# Shaping a minibinder against a ferritin-like protein

The target is a ferritin-like domain-containing protein from a Geodermatophilaceae bacterium.

Target sequence: MRGCSDERRRIASGAPEPSIAGDAWRGGRAGPVVSEAEIEGLQAALRAEHSAIWGYGIVGSSISPETRSVVRDIDAAHRARRDELADLIRLRGSDPDPAEANYELPFPVGDPAGALQLAALLEAGVAQGYAFAVSQATTQRAKGFALAALTDAALRQTSWRQLSGVAPVTPEFPGL

Starting binder sequence: MKKKTKKALKKAIKKLKKGDSPISKEDVEAFKQAVKELQEDPEYDEEGVELLMEGVEALEEFLA

Co-folded model of the target and the binder:
Amino acid sequence: MRGCSDERRRIASGAPEPSIAGDAWRGGRAGPVVSEAEIEGLQAALRAEHSAIWGYGIVGSSISPETRSVVRDIDAAHRARRDELADLIRLRGSDPDPAEANYELPFPVGDPAGALQLAALLEAGVAQGYAFAVSQATTQRAKGFALAALTDAALRQTSWRQLSGVAPVTPEFPGL
Amino acid sequence: MKKKTKKALKKAIKKLKKGDSPISKEDVEAFKQAVKELQEDPEYDEEGVELLMEGVEALEEFLA
């Protein structure tokens, strides 16, 4: 129903579609052939970063004062990743997807507890976007970049949950 | 996560992010071992760590 824990609609909409299976992106085995699948993976990660950058603006407005510097540092890291993704996509001959005009919060955020919950959710979404990018990448550069970013996001998710005082225990019912 | 494992992961991340240089099989194995330690630590979110292990295994296959 809610699916807000790890069932990200943006990642599901960015899931691999069969439409790219007919091209010869893997047929050229000499050197790195940049496939449409690799570009789609990078675009999915980019869309997750756009969403996270928007969401961190909300996090920053509601987080406790003592945590604002951490939020700003992480926001800067996401903006750096967004820029790196855009560069990687352009180098592969495609235009980076733009941010959406608007995003929706999955729940109200009006206090520090809600801000921490949103931050954890944003990192979970970014992790899923980069996991998809890793699975689609056909070059070591893209696969390594996405895996590094995936690692950052996964670790941040745990850190935010710990700061919120929520035990970092995986739910027993992962109807995620 | 133990501080030692956290430092190992950060080091692996730097190599991956930095690099146009080839990633060695030894690097991937060290990374995979660090992720296995996260899998066994109840402090860490199972879903995120599972995604990470899948990613490391995908890199391992790519280098094979």
């Amino acid at each position: 129903m809610r699916g807000c824990s790890d069932e990200r609609r943006r990642i599901a909409s960015g899931a691999p579609e069969p439409s790219i299976a007919g091209d010869a992106w893997r047929g050229g085995r000499a050197g790195p052939v940049v496939s449409e699948a690799e570009i789609e993976g990078l675009q999915a990660a980019l869309r997750a970063e756009h969403s996270a950058i928007w969401g961190y603006g909300i996090v920053g407005s509601s987080i406790s004062p003592e945590t604002r510097s951490v939020v700003r540092d992480i926001d800067a890291a996401h903006r750096a990743r967004r820029d790196e993704l855009a560069d990687l996509i352009r180098l592969r001959g495609s235009d980076p997807d733009p941010a959406e005009a608007n995003y929706e919060l999955p729940f109200p955020v009006g206090d520090p507890a809600g801000a921490l919950q949103l931050a954890a959710l944003l990192e979970a979404g970014v992790a899923q976007g980069y996991a998809f990018a890793v699975s689609q990448a056909t070059t070591q550069r893209a696969k390594g970049f996405a895996l590094a970013a995936l690692t950052d996001a996964a670790l941040r998710q745990t850190s935010w949950r710990q700061l919120s005082g929520v035990a970092p225990v995986t739910p027993e019912f992962p109807g995620l | 996560m133990k501080k030692k494992t956290k430092k190992a992961l950060k080091k692996a991340i730097k190599k991956l992010k930095k690099g146009d240089s080839p990633i060695s099989k030894e690097d991937v194995e060290a990374f995979k071992q660090a992720v296995k330690e996260l899998q066994e630590d109840p402090e860490y979110d199972e879903e995120g760590v599972e995604l990470l292990m899948e990613g490391v295994e995908a890199l391992e296959e790519f280098l094979a």

All structures and outcomes here were predicted by computer, and none was tested in the laboratory.

## The surface around target Gln140 and Leu147

In the first step, the binder was altered by Asp20→Thr and Phe62→Leu. Asp20, in a loop, had no lasting contact, while Phe62, in helix 3, lay against target Thr138, Thr139, Gln140 and Lys143. The predicted grip was greatly loosened, and the starting design remained the parent sequence. Neither new residue held the target, the binder shifted, and its Ser21 lost a backbone hydrogen bond to target Gln140. Leucine may have been too small to replace the ring.

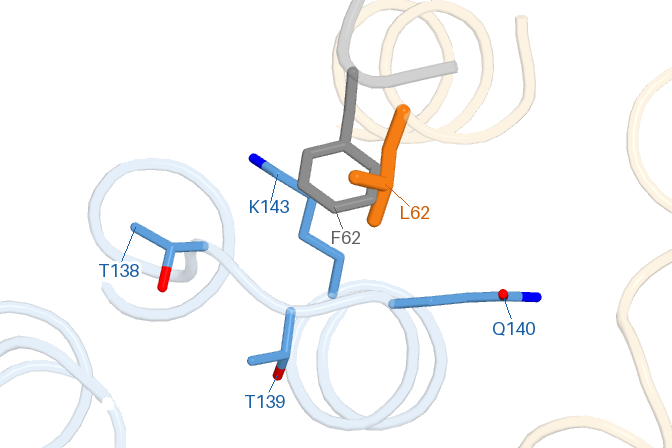
Phe62→Leu beside target Thr138, Thr139, Gln140 and Lys143, with the old side chain in gray, the new one in orange and target residues in blue. The close-ups each come from a single predicted structure, whose polar contacts are dashed; some don't hold up in repeat predictions, and the text doesn't count them.

Leu16→His and Phe31→Leu came next. Leu16, in helix 1, had covered target Gly144, Leu147 and Ala148, and Phe31, in helix 2, had also met Leu147. Bearing these substitutions, the binder was predicted to bind far less strongly, and both were dropped. It could not be placed reliably on the target. A polar histidine and a smaller neighbor plausibly made a poor cover for this nonpolar patch.

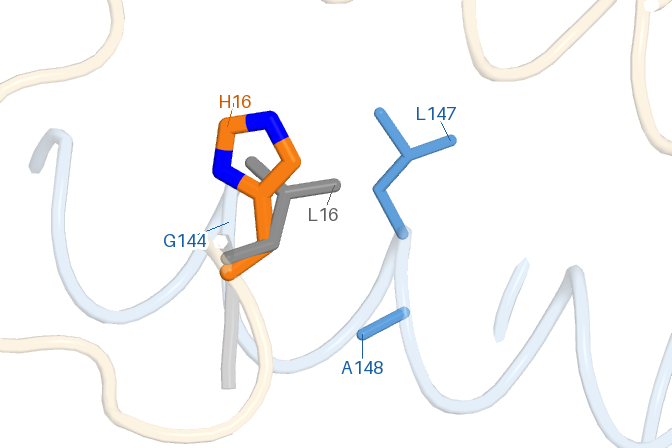
Leu16→His near target Gly144, Leu147 and Ala148.

Gly55→Phe and Val56→Lys changed helix 3, where Gly55 had grazed target Val134 and Leu147 and Val56 had rested on Leu147. From what the model said, the pair likely diminished binding, and it was discarded. The binder sat differently, with Phe55 on target Leu147 and Lys56 against target Thr151, forming a salt bridge with Asp152 but approaching the positive Arg81. The added bulk may not have fitted the original arrangement.

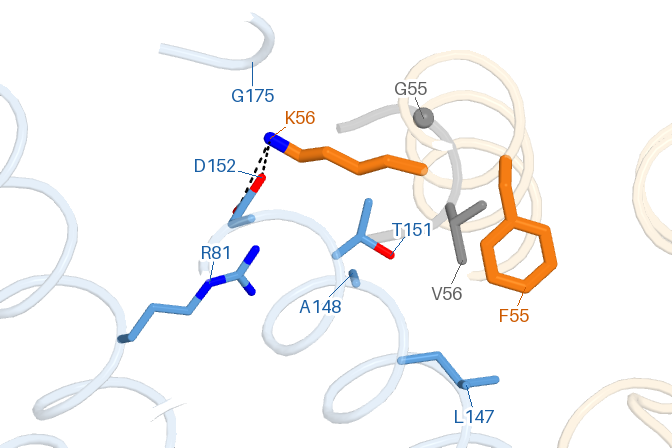
Val56→Lys and Gly55→Phe near target Arg81, Leu147, Thr151 and Asp152, with the old binder laid onto the new pose.

## The charged sites and helix 3

The next step combined Lys17→Glu and Lys36→Leu. Lys17, in helix 1, had sat close to the like charge of target Arg81, while Lys36, in helix 2, had no stable contact. Against the target, this made for a better binder in the prediction, and it became the parent sequence. Glu17 formed a salt bridge with target Arg81 and touched Ala148, although it lay near the negative Glu84. Leu36 stayed off the target, so replacing repulsion with attraction was the likelier cause.

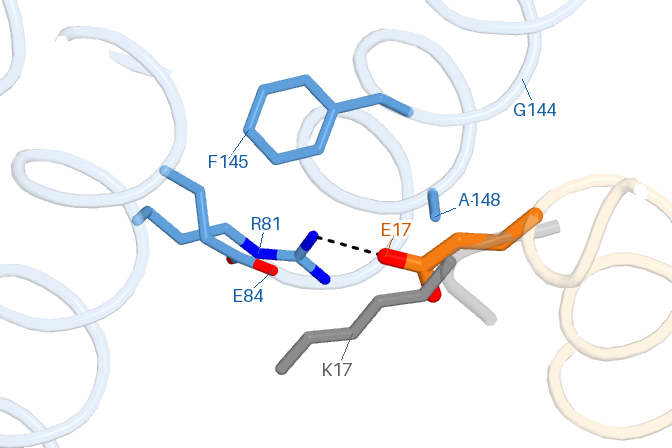
Lys17→Glu among target Arg81, Glu84 and Ala148.

The binder was then altered by Glu47→Arg and Leu51→Ile, both in helix 3. In the new parent, Glu47 made a hydrogen bond to target Gln157 and a salt bridge with Arg161, and Leu51 lay across target Ala127, Gln128, Ala131 and Leu150. The computed grip was loosened sharply, so the parent stayed. Ile51 kept the same partners, but Arg47 put a positive charge beside target Arg161, and binder Asp45 lost a backbone hydrogen bond to target Thr158. The charge reversal seemed chiefly responsible.

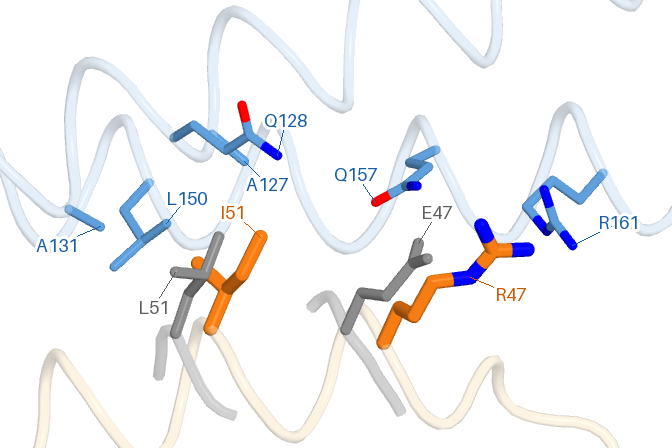
Leu51→Ile and Glu47→Arg facing target Ala127, Gln128, Ala131, Leu150, Gln157 and Arg161.

The same two residues, with the same contacts at stake, underwent Glu47→Asp and Leu51→Asn. Bearing these, the binder was expected to bind much less strongly, and they were rejected. Asp47 only brushed target Gln157 and made no salt bridge, while Asn51 retained just target Ala127. Aspartate has glutamate's charge but is one carbon shorter, which suggested that reach mattered at position 47.

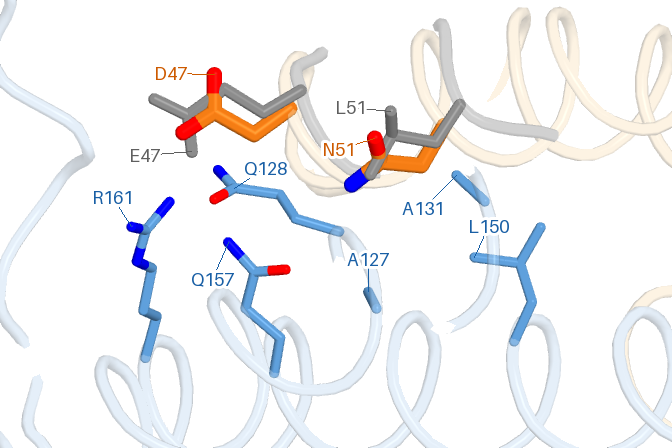
Leu51→Asn and Glu47→Asp near target Ala127, Gln128, Gln157 and Arg161.

Glu17→Lys, Lys25→Pro, Glu43→Thr and Phe62→Gln were made together. Glu17 had paired with target Arg81, loop residue Glu43 had hydrogen-bonded to target Gln162, and Phe62 had covered target Thr139, Gln140 and Lys143; Lys25, in helix 2, had no regular partner. According to the model, the set likely diminished binding severely, and it was abandoned. Thr43 still reached target Gln162 through a backbone hydrogen bond, and Gln62 bonded to target Lys143 and the backbone of Val134, Ser135 and Ala137. These bonds may not have repaid the lost ring, the renewed repulsion at Lys17 and any helix strain from Pro25.

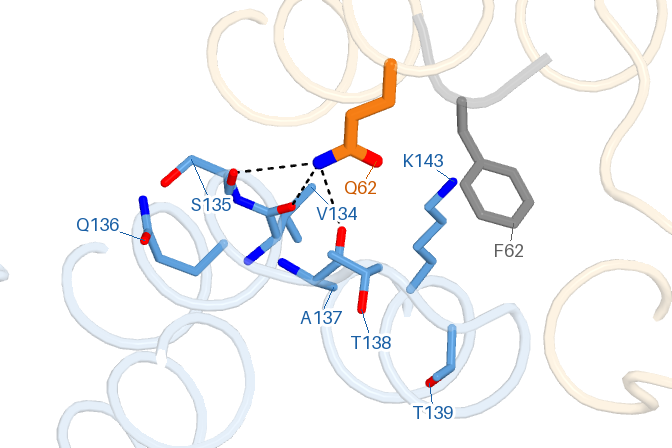
Phe62→Gln beside target Val134, Ser135, Ala137 and Lys143.

## Helix 1, the following loop and position 58

One step brought Lys3→Met, Leu9→Phe, Lys10→Arg and Ala58→Pro. In helix 1, Lys3 had touched target Glu172, Leu9 had met target Thr151 and Leu155, and Lys10 had lain on Leu155 while pairing with target Asp152. Ala58, in helix 3, had skimmed target Val134 and Lys143. The combination made for a far worse predicted binder and was not kept. Met3 and Arg10 had no lasting contacts, Phe9 kept only target Thr151, and Pro58 met target Val134. Helix 1 had lost much of its hold, and proline may also have distorted helix 3.

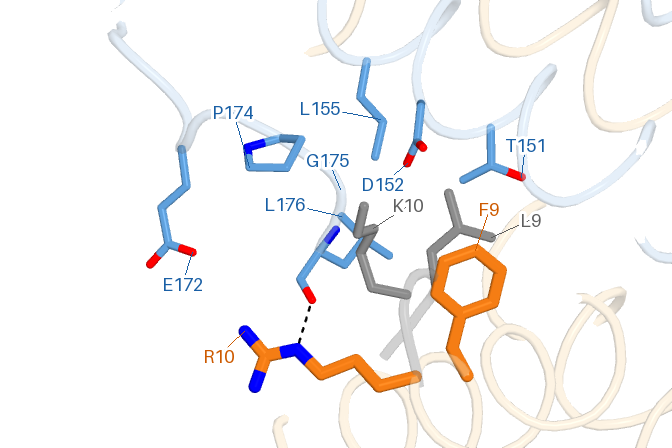
Lys10→Arg and Leu9→Phe near target Thr151, Asp152 and Leu155.

The loop after helix 1 was altered by Pro22→Phe and Ile23→Arg. Pro22 had just reached target Gln140, while Ile23 had both leaned on it and made a backbone hydrogen bond to it. The modelled grip was greatly weakened, and the parent stood. Both new residues merely grazed target Gln140, and the backbone bonds from binder positions 21 and 23 disappeared. Proline and isoleucine had probably kept the loop in shape for those bonds.

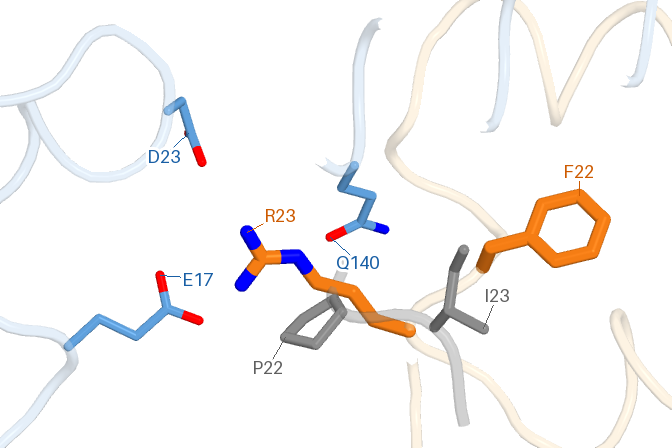
Ile23→Arg and Pro22→Phe with the target's Gln140, Glu17 and Asp23.

Lys2→Arg and Ala58→Arg replaced a residue near the N-terminus with no stable contact and one that skimmed target Val134 and Lys143. Bearing them, the binder was predicted to bind with about the same strength, and the parent sequence was retained. Arg2 stayed free, while Arg58 lay on target Val134 and Ser135. Position 58 could apparently accept a long, flexible side chain, but the added contact brought no evident benefit.

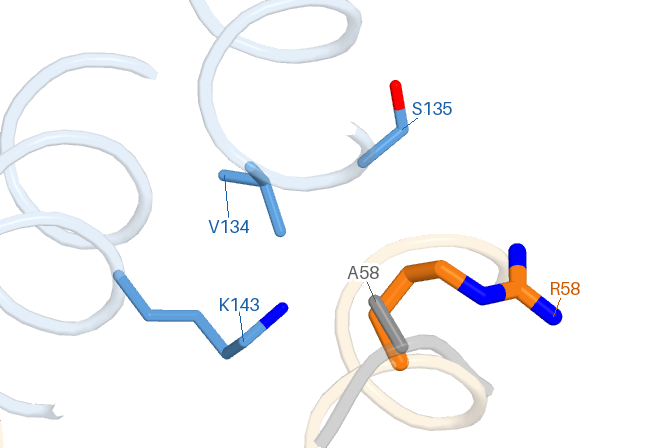
Ala58→Arg near target Val134, Ser135 and Lys143.

Glu17→Asp and Glu47→Trp changed the glutamates that paired with target Arg81 and Arg161, respectively. From what the model said, this likely diminished binding, and neither was adopted. Asp17 preserved its salt bridge and added a backbone hydrogen bond to target Arg141. Trp47 spread over target Ala124, Ala127, Gln128 and Gln157 but could not pair with Arg161, and binder Asp45 again lost its backbone bond to target Thr158. Broader packing seemed a poor exchange for the charge at position 47.

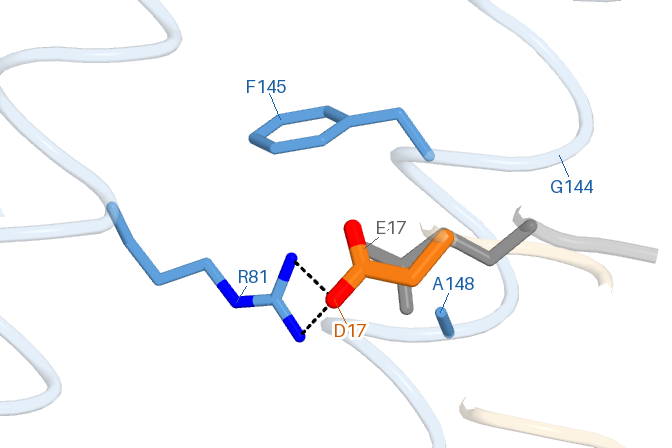
Glu17→Asp near target Arg81, Gly144 and Ala148.

Lys3→Leu, Pro22→Gly, Ile23→Ser and Ala58→Tyr followed. The old residues had touched target Glu172 (Lys3), Gln140 (Pro22 and Ile23) and, lightly, Val134 and Lys143 (Ala58). Against the target, these made for a much worse binder in the calculation and were set aside. Leu3 met target Pro174, and Tyr58 met target Val134 and Ser135. Ser23 hydrogen-bonded to target Gln140, but the loop's backbone bonds were again lost, perhaps because glycine and serine left it too flexible.

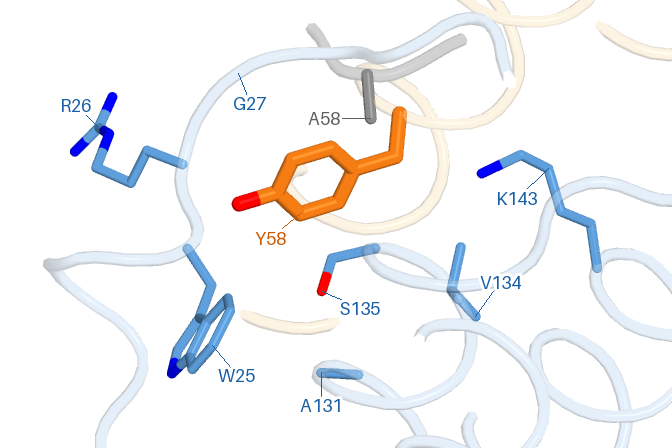
Ala58→Tyr beside target Ala131, Val134, Ser135 and Lys143.

## The helical face from target Leu147 to Thr158

The binder was next altered by Lys2→Ala, Phe31→Met, Glu47→Met and Leu59→Asn. Lys2 had been free, Phe31 had rested on target Leu147, Glu47 had held target Gln157 and Arg161, and Leu59, in helix 3, had covered target Lys143 and Leu147. Its predicted grip was loosened greatly, and the variant was dropped. Met31 reached target Leu147 and Thr151, while Met47 touched only target Ala124. Asn59 kept its neighbors but set a polar amide against a leucine. That mismatch and the lost salt bridge could both have contributed.

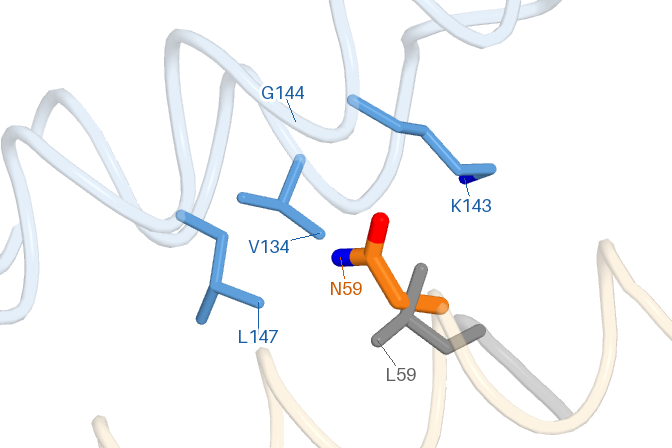
Leu59→Asn against target Lys143 and Leu147.

Another step joined Leu9→Tyr, Glu17→Gln, Gly48→Gln and Leu51→Met. Leu9 had met target Thr151 and Leu155, and Glu17 had paired with target Arg81. In helix 3, Gly48 had brushed target Ala154, and Leu51 had spanned target Ala127, Gln128, Ala131 and Leu150. So modified, the binder was predicted to bind far less strongly, and the parent remained. No dependable placement emerged, leaving crowding at positions 9 and 48 and the lost charge at 17 as conjectures.

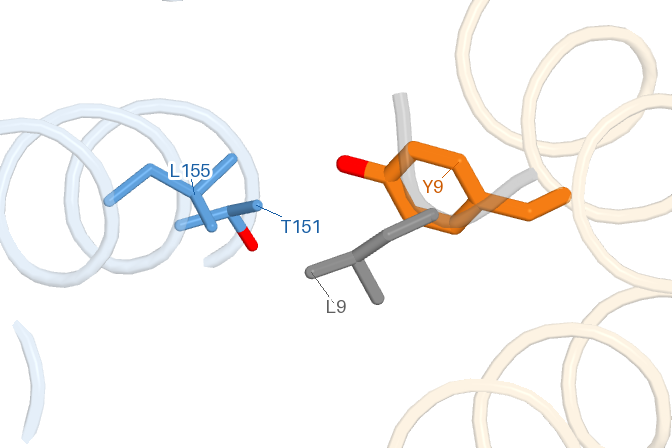
Leu9→Tyr near target Thr151 and Leu155, with the variant laid onto the earlier design's pose.

Lys10→Gln and Phe31→Asn replaced the lysine that contacted target Asp152 and Leu155 and the ring on target Leu147. The model indicated that they likely diminished binding greatly, and they went no further. Gln10 still touched target Leu155 without the salt bridge, and Asn31 lost hold of the target. A small polar residue probably could not replace Phe31, which may also have supported the binder's own core.

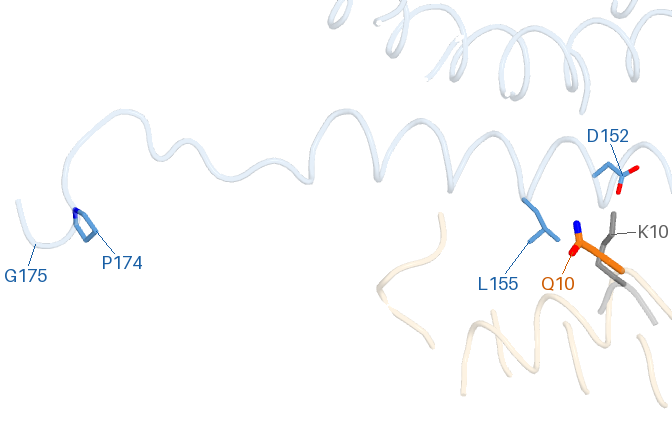
Lys10→Gln near target Asp152 and Leu155.

Lys6→Val, Lys10→Leu, Ile13→Ala and Leu51→Asp were introduced together. Lys6 had grazed target Leu155, Glu172 and Pro174, and Lys10 had contacted target Asp152 and Leu155. Ile13 had lain on target Ala148 and Thr151, and Leu51 on target Ala127, Gln128, Ala131 and Leu150. The set made for a better predicted binder and became the parent sequence. Val6 and Leu10 both settled against target Leu155 and Pro174, Ala13 kept its partners, and Asp51 retained target Gln128 and Ala131. Nonpolar packing from helix 1 plausibly outweighed the lost salt bridge to target Asp152. The contacts did not show whether Asp51 helped.

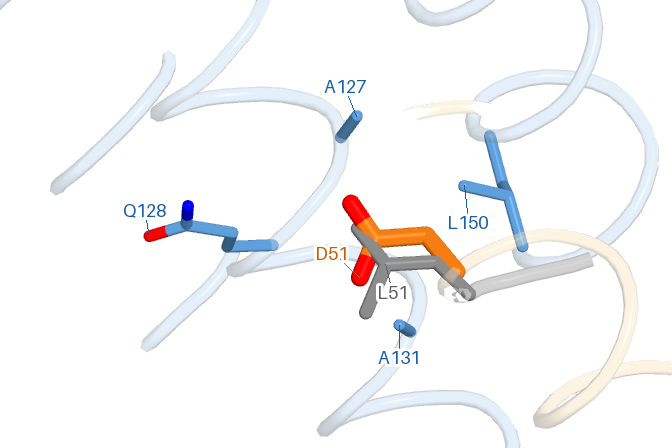
Leu51→Asp facing target Ala127, Gln128, Ala131 and Leu150.

This parent was altered by Leu16→Ile and Tyr44→Phe. Leu16 had touched target Leu147, and Tyr44, in the loop before helix 3, had touched target Thr158. The computed grip was tightened, and both substitutions were carried forward. Ile16 stayed on target Leu147, while Phe44 reached target Leu155 as well as Thr158, and binder Met1 gained target Thr158 and Pro174. Removing the hydroxyl may have let the ring sit better in this nonpolar cluster, though neither change was tested alone.

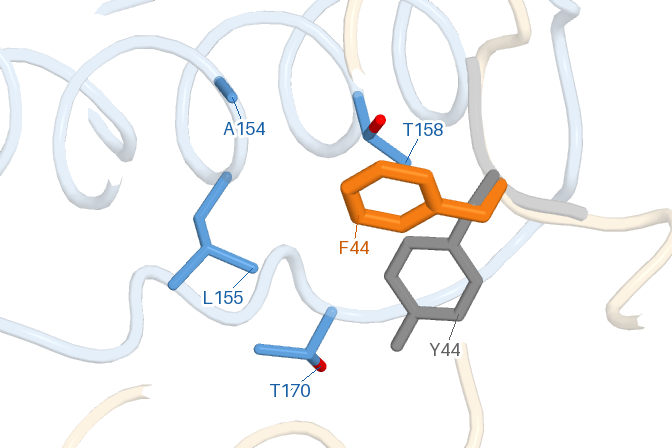
Tyr44→Phe beside target Ala154, Leu155 and Thr158.

Leu52→Tyr and Ala58→Phe changed helix 3, where Leu52 had nestled against target Leu150, Thr151 and Ala154, and Ala58 against target Val134. Bearing these substitutions, the binder was expected to bind far less strongly, and they were rejected. Its position on the target became uncertain. Tyrosine may have been too bulky for the leucine's site, although Phe58 could have shared the blame.

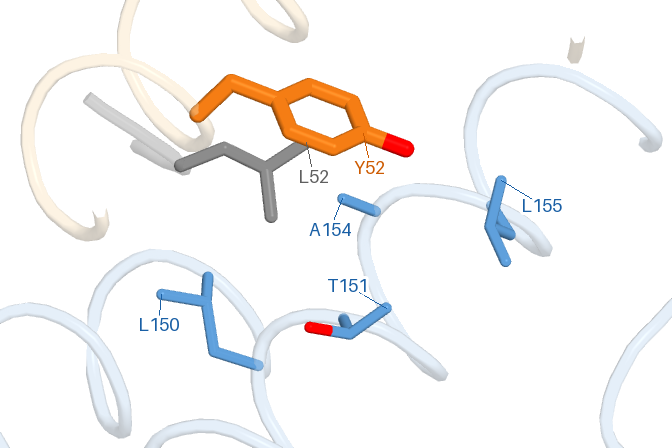
Leu52→Tyr near target Leu150, Thr151 and Ala154, with the variant laid onto the earlier design's pose.

## The whole interface

The best design overall carried Lys6→Val, Lys10→Leu, Ile13→Ala, Leu16→Ile, Lys17→Glu, Lys36→Leu, Tyr44→Phe and Leu51→Asp. It was predicted to bind far better than the starting design, with a confidently modelled interface.

Final binder sequence: MKKKTVKALLKAAKKIEKGDSPISKEDVEAFKQAVLELQEDPEFDEEGVEDLMEGVEALEEFLA

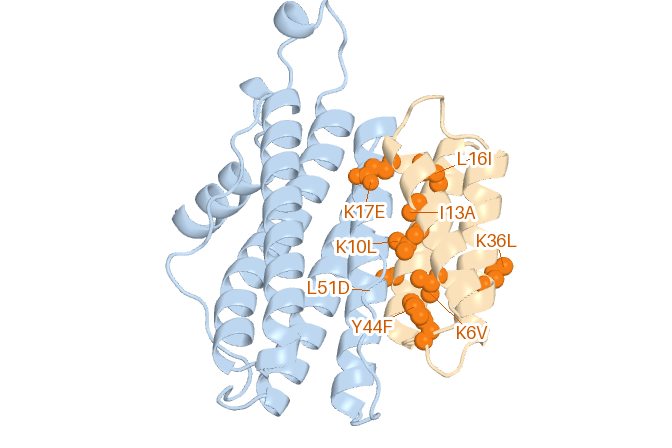
The final complex, with the target in pale blue, the binder in pale orange and side chains that differ from the start as orange spheres.

## What this target wants from a binder

The predictions favored nonpolar side chains along the target's helical face. Binder Val6 and Leu10 covered target Leu155 and Pro174, with Leu9 and Phe44 also meeting Leu155. Binder Ile16, Phe31 and Leu59 gathered around target Leu147, Leu52 fitted against target Leu150, Thr151 and Ala154, and Phe62 supplied a ring beside target Gln140 and Lys143.

They also favored acids opposite the target's arginines: binder Glu17 for Arg81, and Asp45 and Glu47 for Arg161. Position 47 seemed to need both glutamate's charge and its length. In the binder's loop, Pro22 and Ile23 appeared to preserve the backbone hydrogen bonds to target Gln140.

Since substitutions always came in groups, the warnings are inferences. The predictions argued against positive charge at binder positions 17 and 47, polar residues at 16, 31, 59 and 62, bulky rings at 9, 52 and 55, and prolines introduced into helices. Extra contacts, as with Arg58 or Trp47, did not guarantee better predicted binding.